# A nanobody interface on NrdI

NrdI is a flavodoxin-like protein associated with class Ib ribonucleotide reductase, and this one comes from Bacillota. The site addressed by our nanobody spans the end of a helix, the loop that follows it and a hydrophobic patch near the C-terminus. All structures and binding outcomes here are a model's predictions, not experimental measurements.

Target sequence: MKIVYDSRTGLGKQFAQGLGYSCQSVDETLDTMCILVTRNVGLGKIPKTTKQFIKDYSHLIKGIVVNGNKRYGRFYCGAGKQIEAEYGLSVIRRIEGSGTPADALFVKEFIKKVAE

Starting nanobody: QLQLVESGGGLVQAGGSLRLSCTASGFVLQEGWFRQGPGKEREFVASIFVFPGSTYYADSVKGRFTISRDNAKNTLYLQMNSLKSEDTAVYYCATMSNRKGPFSKPESYAYWGKGTRVTVSS

Predicted starting complex, target first:
């Protein structure tokens, strides 16, 4: 199990690194199952790097965490909805900034379930 | 060897209600209801993502059907209200394949129940 991050500001990377699993960038080759920590761009769109990663590795992605900003209002969750609708991937948690201890605990418990 | 077992189908008068159930034998992340009417292809009805609980519906059933889950029982439900003769079909529950895909496409799903028949009489 690896945590893959698609992060511009470092906040998503910081969340990923706090989970206690091996981490790598979305730009690196993946060889095992993962949780993808990604972000909104603009008005709730999926980053191009995340789209390419999903196309290459969707069979290895067990869940997605979306880093967003509630200041965008109704667009806050747009990337998550697009991921669910277009790719059928589970958006297991939506976080702000580097996340909370509750966000980290939730993701750790989810990983235990899918790794069984 | 994920197994899905539907129940709750039957004969009901137009305007009536039915509740379908689907119990999964193992861990699931995304589930859907599909239906196949006489002489028709299998069509999307509704879907749910177990995390975070997102739901989606075909336009033809919005406002009338509600998809839900009891996570403790690992059971998917479809509450069907205001039933019409055009809702007559075999209803299937299904779970998303490891390959994934759009939730409204049957090709995205790897495991299917055997179906439960719903007949709506006028």
């Amino acid at each position: 199990m690896k945590i893959v991050y698609d992060s511009r500001t470092g906040l998503g990377k910081q969340f990923a690194q706090g989970l206690g699993y091996s981490c790598q960038s979305v730009d690196e080759t993946l060889d095992t199952m993962c949780i993808l920590v990604t972000r909104n761009v603009g008005l709730g769109k999926i980053p191009k790097t995340t789209k390419q990663f999903i196309k290459d590795y969707s069979h290895l992605i067990k869940g997605i965490v979306v880093n967003g900003n509630k200041r965008y209002g109704r667009f806050y969750c747009g990337a998550g909805k697009q991921i669910e609708a277009e790719y059928g991937l589970s958006v297991i948690r939506r976080i702000e900034g580097s996340g909370t201890p509750a966000d980290a605990l939730f993701v750790k418990e989810f990983i235990k379930k899918v790794a069984e | 060897q994920l197994q899905l077992v539907e129940s709750g189908g039957g004969l009901v008068q137009a305007g009536g209600s039915l509740r379908l159930s689907c119990t999964a034998s193992g861990f699931v992340l995304q589930e859907g209801w599909f239906r196949q009417g006489p002489g028709k292809e299998r069509e999307f009805v509704a879907s749910i993502f177990v995390f975070p609980g997102s739901t989606y519906y075909a336009d033809s059933v919005k406002g009338r059907f509600t998809i839900s889950r009891d996570n403790a029982k690992n059971t998917l439900y479809l509450q069907m209200n205001s039933l019409k003769s055009e809702d007559t079909a075999v209803y299937y529950c299904a779970t998303m394949s490891n390959r994934k895909g759009p939730f409204s496409k049957p090709e995205s799903y790897a495991y299917w129940g055997k179906g439960t028949r719903v007949t709506v009489s006028s």

On the target, the helix carries Lys81 and Glu84 through Tyr87, the loop runs from Gly88 to Ile92, and the patch includes Phe106 and Phe110. Mutations are always in the binder, and each round starts from the running best and is compared with it.

## The hydrophobic patch and its rim

Round 1, F51S, is predicted to weaken binding. Binder Phe51 lies against target Ile92, Phe106 and Phe110, and with serine there the model cannot place the nanobody reliably. A small hydroxyl is probably a poor cover for so much nonpolar surface.

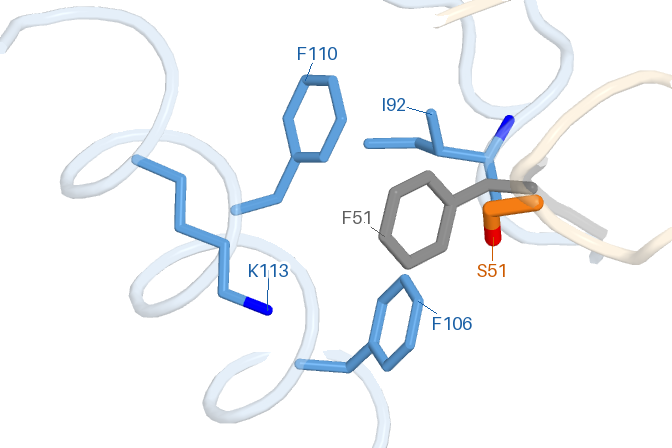
F51S is overlaid on the earlier pose, with the old side chain gray, the new one orange, and target Ile92, Phe106 and Phe110 blue. Throughout, dashed lines are the polar contacts of just the one model drawn; a bond that most other predictions lack is treated as absent in the text.

Round 2 combines L29R and P102S, and the variant is less likely to bind, by the model. Binder Leu29 rests on target Phe110, while Pro102 only grazes target Ala85 and Glu86. The variant has no dependable pose. A charge beside the patch could be responsible, but the two mutations cannot be separated.

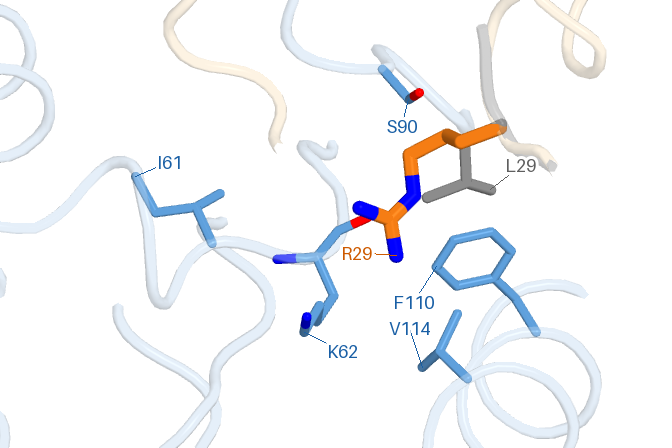
L29R is overlaid on the earlier pose near target Lys62, Ser90 and Phe110.

In round 3, P52S is predicted to strengthen binding greatly, and it becomes the running best. The proline merely brushes target Glu84, Val91 and Arg94, whereas serine hydrogen bonds to Glu84. Elsewhere, binder Phe103 gains a backbone bond to target Ala85, though some packing is lost at target Leu89 and Lys113. Giving the carboxylate a compact donor plausibly seats the nanobody better.

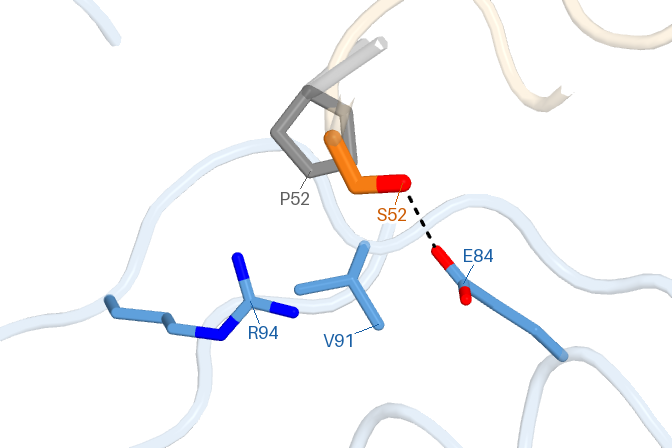
P52S is shown with target Glu84, Val91 and Arg94.

Round 4 tries F51I, which makes binding less likely in the model. Isoleucine still meets target Ile92 and Phe106 but no longer Phe110. Hydrophobicity alone seems insufficient here, and the ring's reach probably matters too.

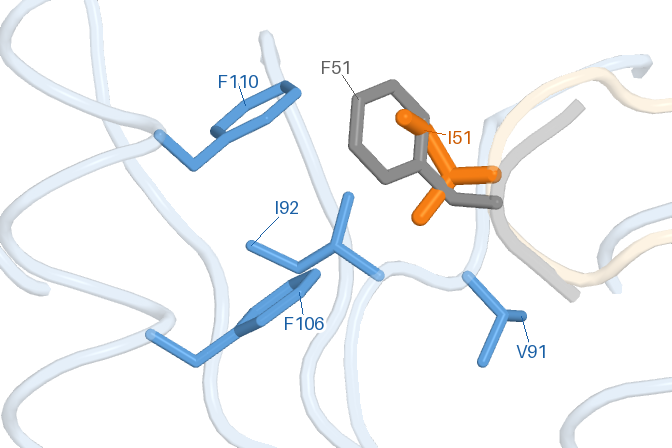
F51I appears beside target Ile92, Phe106 and Phe110.

## The helix end and its adjoining loop

G101V, in round 5, is predicted to weaken binding. Binder Gly101 makes main-chain hydrogen bonds with target Tyr87 and Gly88. Valine loses them and only skims target Glu86, presumably because a branched side chain prevents the backbones from approaching closely.

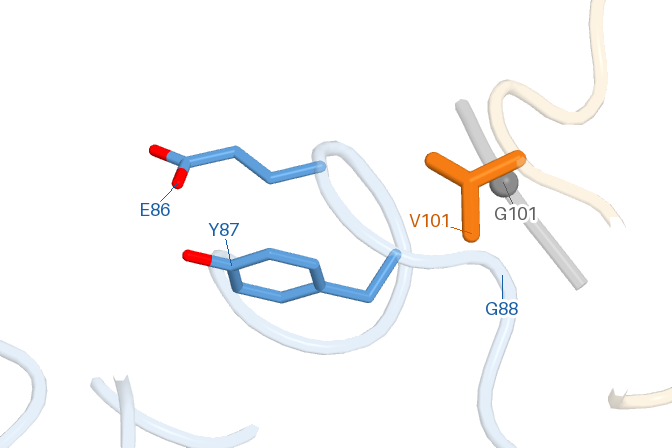
G101V is shown with target Glu86, Tyr87 and Gly88.

With Y56Q in round 6, the nanobody is far less likely to bind, by the model. Binder Tyr56 both lies against target Glu84 and hydrogen bonds to it. Glutamine could donate a bond in principle, yet it finds no lasting contact, perhaps because it is too flexible to replace a flat ring.

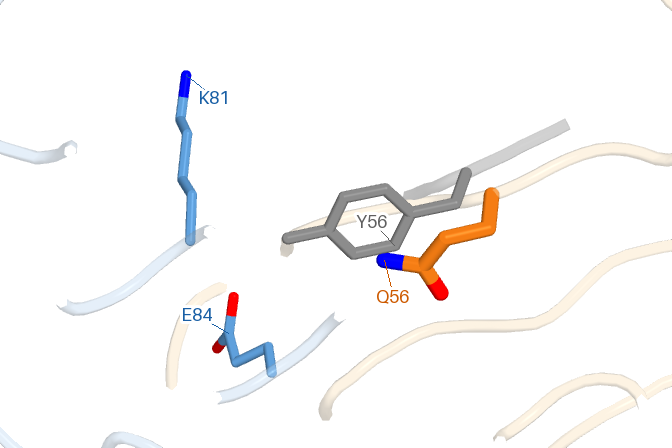
Y56Q appears beside target Lys81 and Glu84.

Round 7 puts Y56P at the same position, and predicted binding weakens. Proline also has no stable contact, and the backbone bond from binder Phe103 to target Ala85 disappears. The contacts do not explain why proline costs less than glutamine.

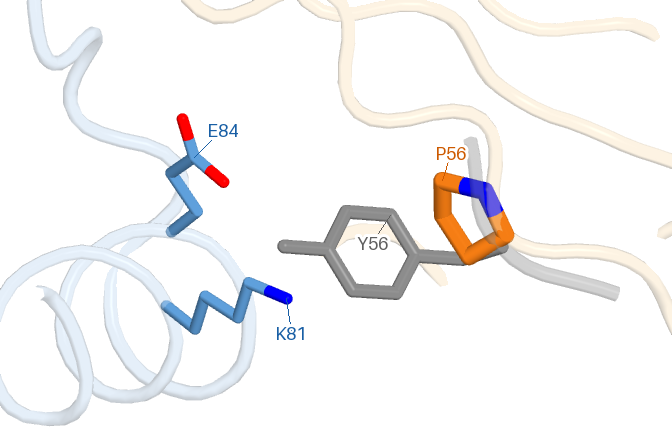
Y56P is shown with target Lys81 and Glu84.

Round 8 pairs L29Y with S52Y and is predicted to weaken binding sharply. Binder Tyr29 leaves target Phe110 for Ser90 and the Gly88 backbone, while binder Tyr52 bonds to target Arg94 instead of Glu84. Binder Phe51 also loses target Phe106. The new hydrogen bonds apparently fail to repay what is displaced, though either mutation could dominate.

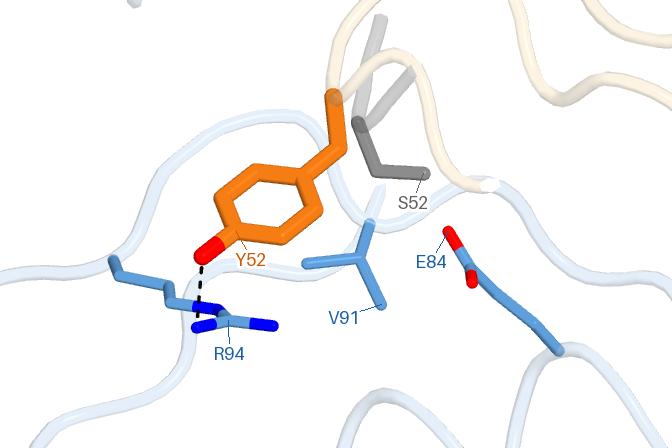
S52Y appears among target Glu84, Val91 and Arg94.

M96R and F103V together, in round 9, leave predicted binding about the same, and neither is kept. Binder Arg96 sits on target Gly88 as methionine does. Binder Val103 gives up target Glu84 but retains both packing and the backbone bond at Ala85, suggesting that a ring is dispensable here.

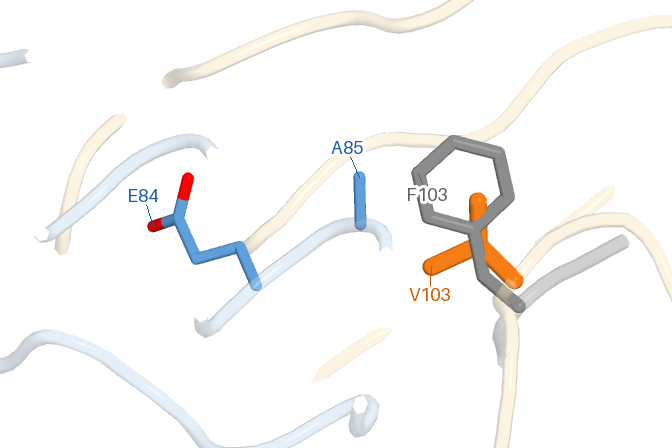
F103V is shown with target Glu84 and Ala85.

Round 10, R99N, makes the design less likely to bind, by the model. Binder Arg99 bonds through its backbone to target Ser58. Asparagine instead bonds to target Ile61, Lys62 and Ser90 and rests on Leu89, while binder Met96 and Lys100 lose their hold on the target loop. The added polar contacts seem to come at the price of a better arrangement.

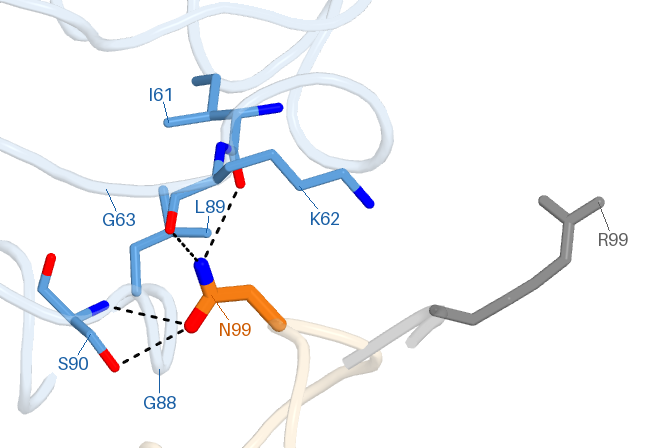
R99N is shown near target Ile61, Lys62, Leu89 and Ser90, with the old binder overlaid on the new pose.

In round 11, F103N is predicted to strengthen binding and joins Ser52 in the running best. Asparagine keeps the packing and backbone bond at target Ala85 while releasing Glu84. Binder Tyr56 now reaches target Ala85 and the Lys81 backbone, so removing the bulky ring may let it settle against the helix. Round 9 shows the same Tyr56 contacts without a benefit, however, so that explanation is incomplete.

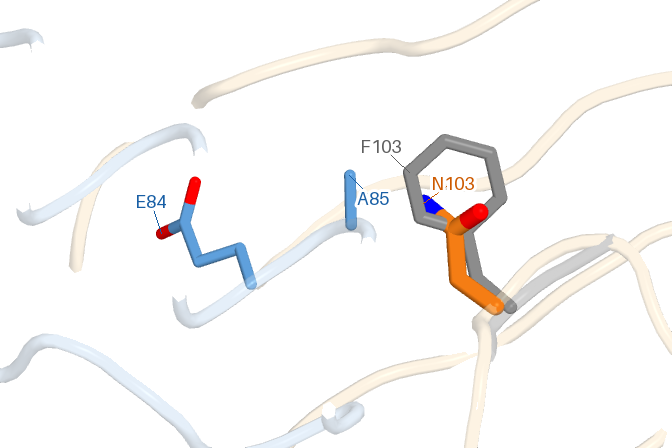
F103N appears beside target Glu84 and Ala85.

Round 12 introduces R99W, and the model finds binding less likely. Tryptophan leans on target Leu89, but the backbone bond to target Ser58 is gone. Both replacements at binder position 99 lose that bond, which suggests that arginine supports a useful loop conformation.

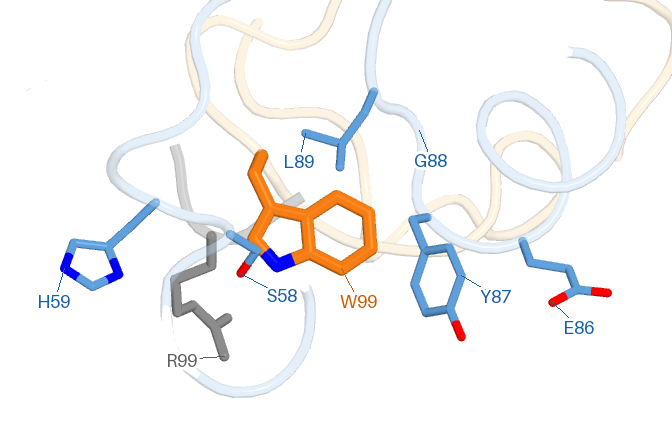
R99W is shown with target Ser58, Tyr87 and Leu89.

## The Glu84 face and its flanks

Y56F, in round 13, makes little difference to predicted binding, so tyrosine stays. Phenylalanine forfeits the hydrogen bonds to target Glu84 and the Lys81 backbone but lies along Lys81, Glu84 and Ala85. Read alongside glutamine and proline, this points to the ring as more important than the hydroxyl.

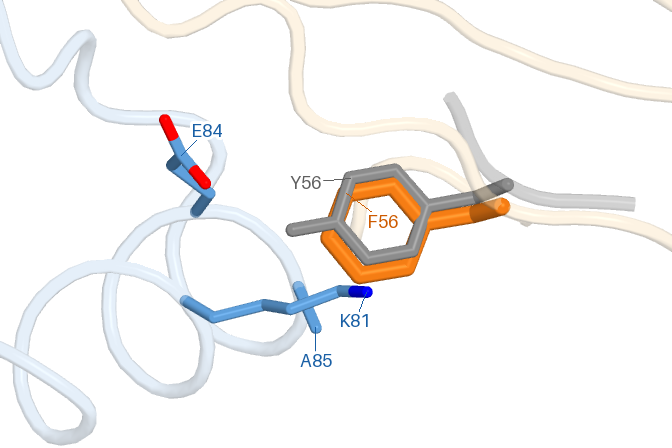
Y56F appears beside target Lys81, Glu84 and Ala85.

Round 14 combines S52P and K100I, giving a variant far less likely to bind, by the model. In the running best, binder Ser52 bonds to target Glu84 and binder Lys100 lies on target Leu89. The variant cannot be placed with confidence. Reversing round 3 could account for this, so the effect of Ile100 remains unknown.

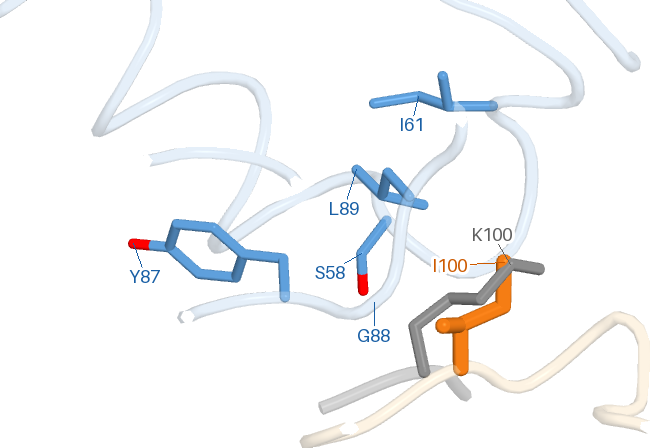
K100I is shown with target Ser58, Gly88 and Leu89.

L29M with N103R, in round 15, is predicted to weaken binding severely. Binder Met29 keeps target Phe110 but loses Ser90. Binder Arg103 loses the backbone bond to target Ala85 and hardly meets the helix, and binder Tyr56 lets go of target Lys81 and Glu84. That pattern casts suspicion on the long, charged arginine, although it is not tested alone.

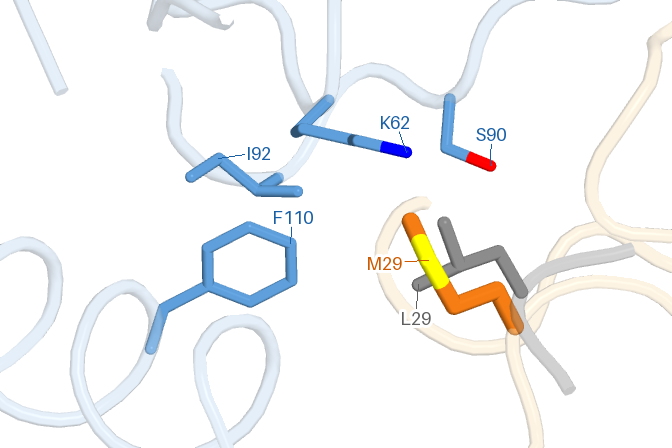
L29M appears among target Ser90, Ile92 and Phe110.

Round 16 tries S54K, and binding becomes far less likely in the model. Binder Ser54 hydrogen bonds to target Glu84, whereas the lysine variant has no reliable pose. Lysine might seem a natural partner for glutamate, but target Lys81 and Arg94 are nearby and may repel it.

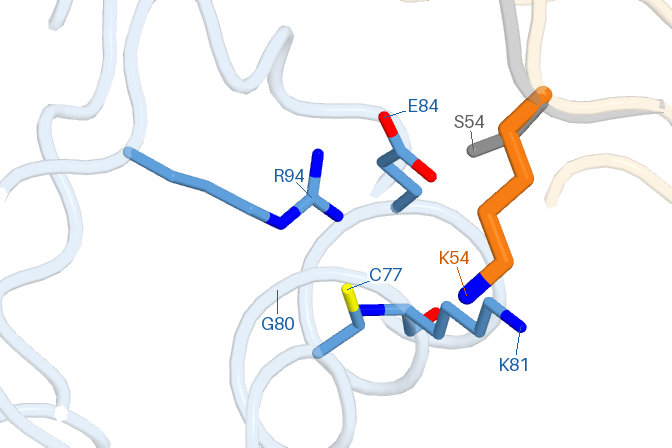
S54K is overlaid on the earlier pose near target Lys81, Glu84 and Arg94.

In round 17, S54Q leaves predicted binding essentially unchanged, and serine is retained. Glutamine trades the bond to target Glu84 for packing against Lys81. Since a longer neutral side chain is tolerated, charge looks a likelier cause than size for the lysine result.

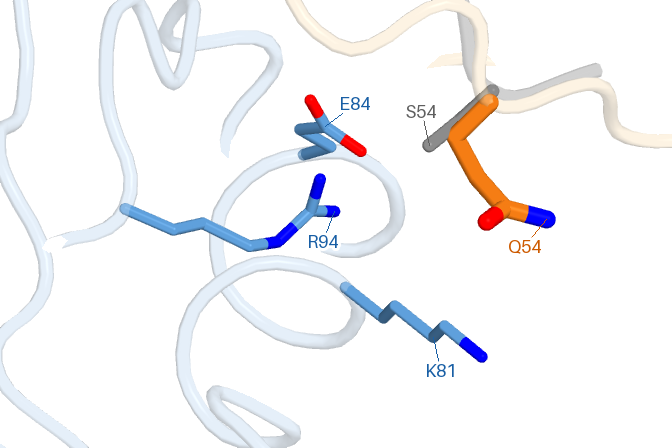
S54Q is shown with target Lys81, Glu84 and Arg94.

Round 18 pairs S97G with N103I, which together are predicted to strengthen binding, and both are kept. Binder position 97 makes no persistent target contact before or after. Isoleucine preserves the packing and backbone bond at target Ala85, while binder Phe49 and Pro102 lose target Leu89 and Glu86, respectively. Glycine might relax the loop, or isoleucine might suit alanine's methyl group, but the contacts do not explain the gain.

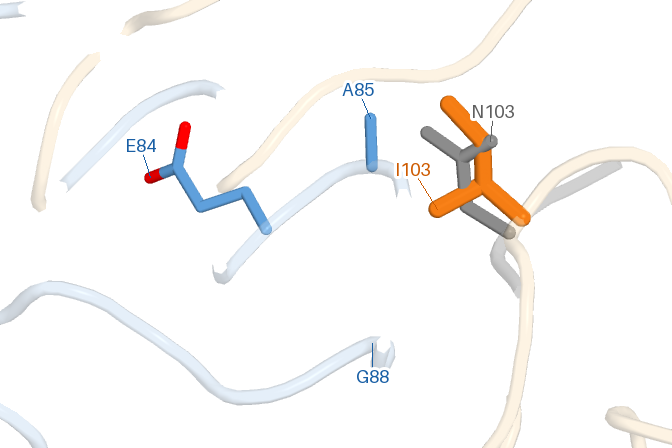
N103I appears beside target Glu84, Ala85 and Gly88.

## The interface as a whole

The best design overall carries P52S, S97G and F103I relative to the start. By the model, it is far more likely to bind than the starting nanobody, and its interface is confidently predicted.

Final nanobody: QLQLVESGGGLVQAGGSLRLSCTASGFVLQEGWFRQGPGKEREFVASIFVFSGSTYYADSVKGRFTISRDNAKNTLYLQMNSLKSEDTAVYYCATMGNRKGPISKPESYAYWGKGTRVTVSS

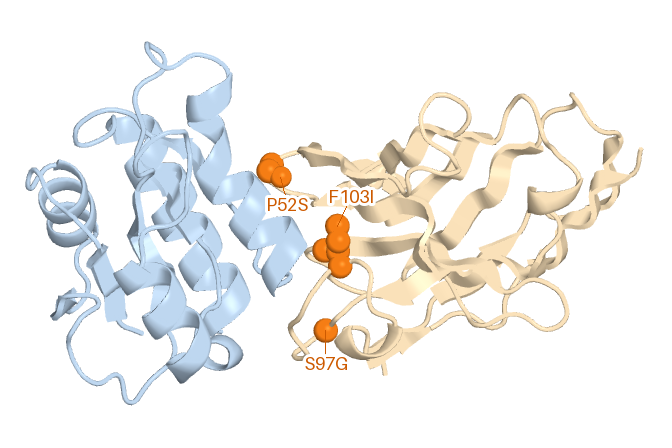
The final complex shows the target in pale blue and the binder in pale orange, with side chains that differ from the start as orange spheres.

The predictions favor a binder that covers the hydrophobic patch while gripping the helix end. Binder Phe51 supplies a broad ring for target Ile92, Phe106 and Phe110, supported by a nonpolar Leu29. Around target Glu84, they favor a small hydrogen-bond donor at binder position 52, a neutral residue at 54 and an aromatic ring at 56. Main-chain bonds to target Ala85, Tyr87 and Gly88 are best served by glycine at binder position 101 and a medium-sized, uncharged side chain at 103, with Arg99 retained.

They argue against shrinking binder Phe51, putting proline at 52, placing a positive charge at 54, removing the aromatic ring at 56 or adding bulk at 101. Tyrosine at 52 and arginine at 103 are also suspect, although each appears only alongside another mutation.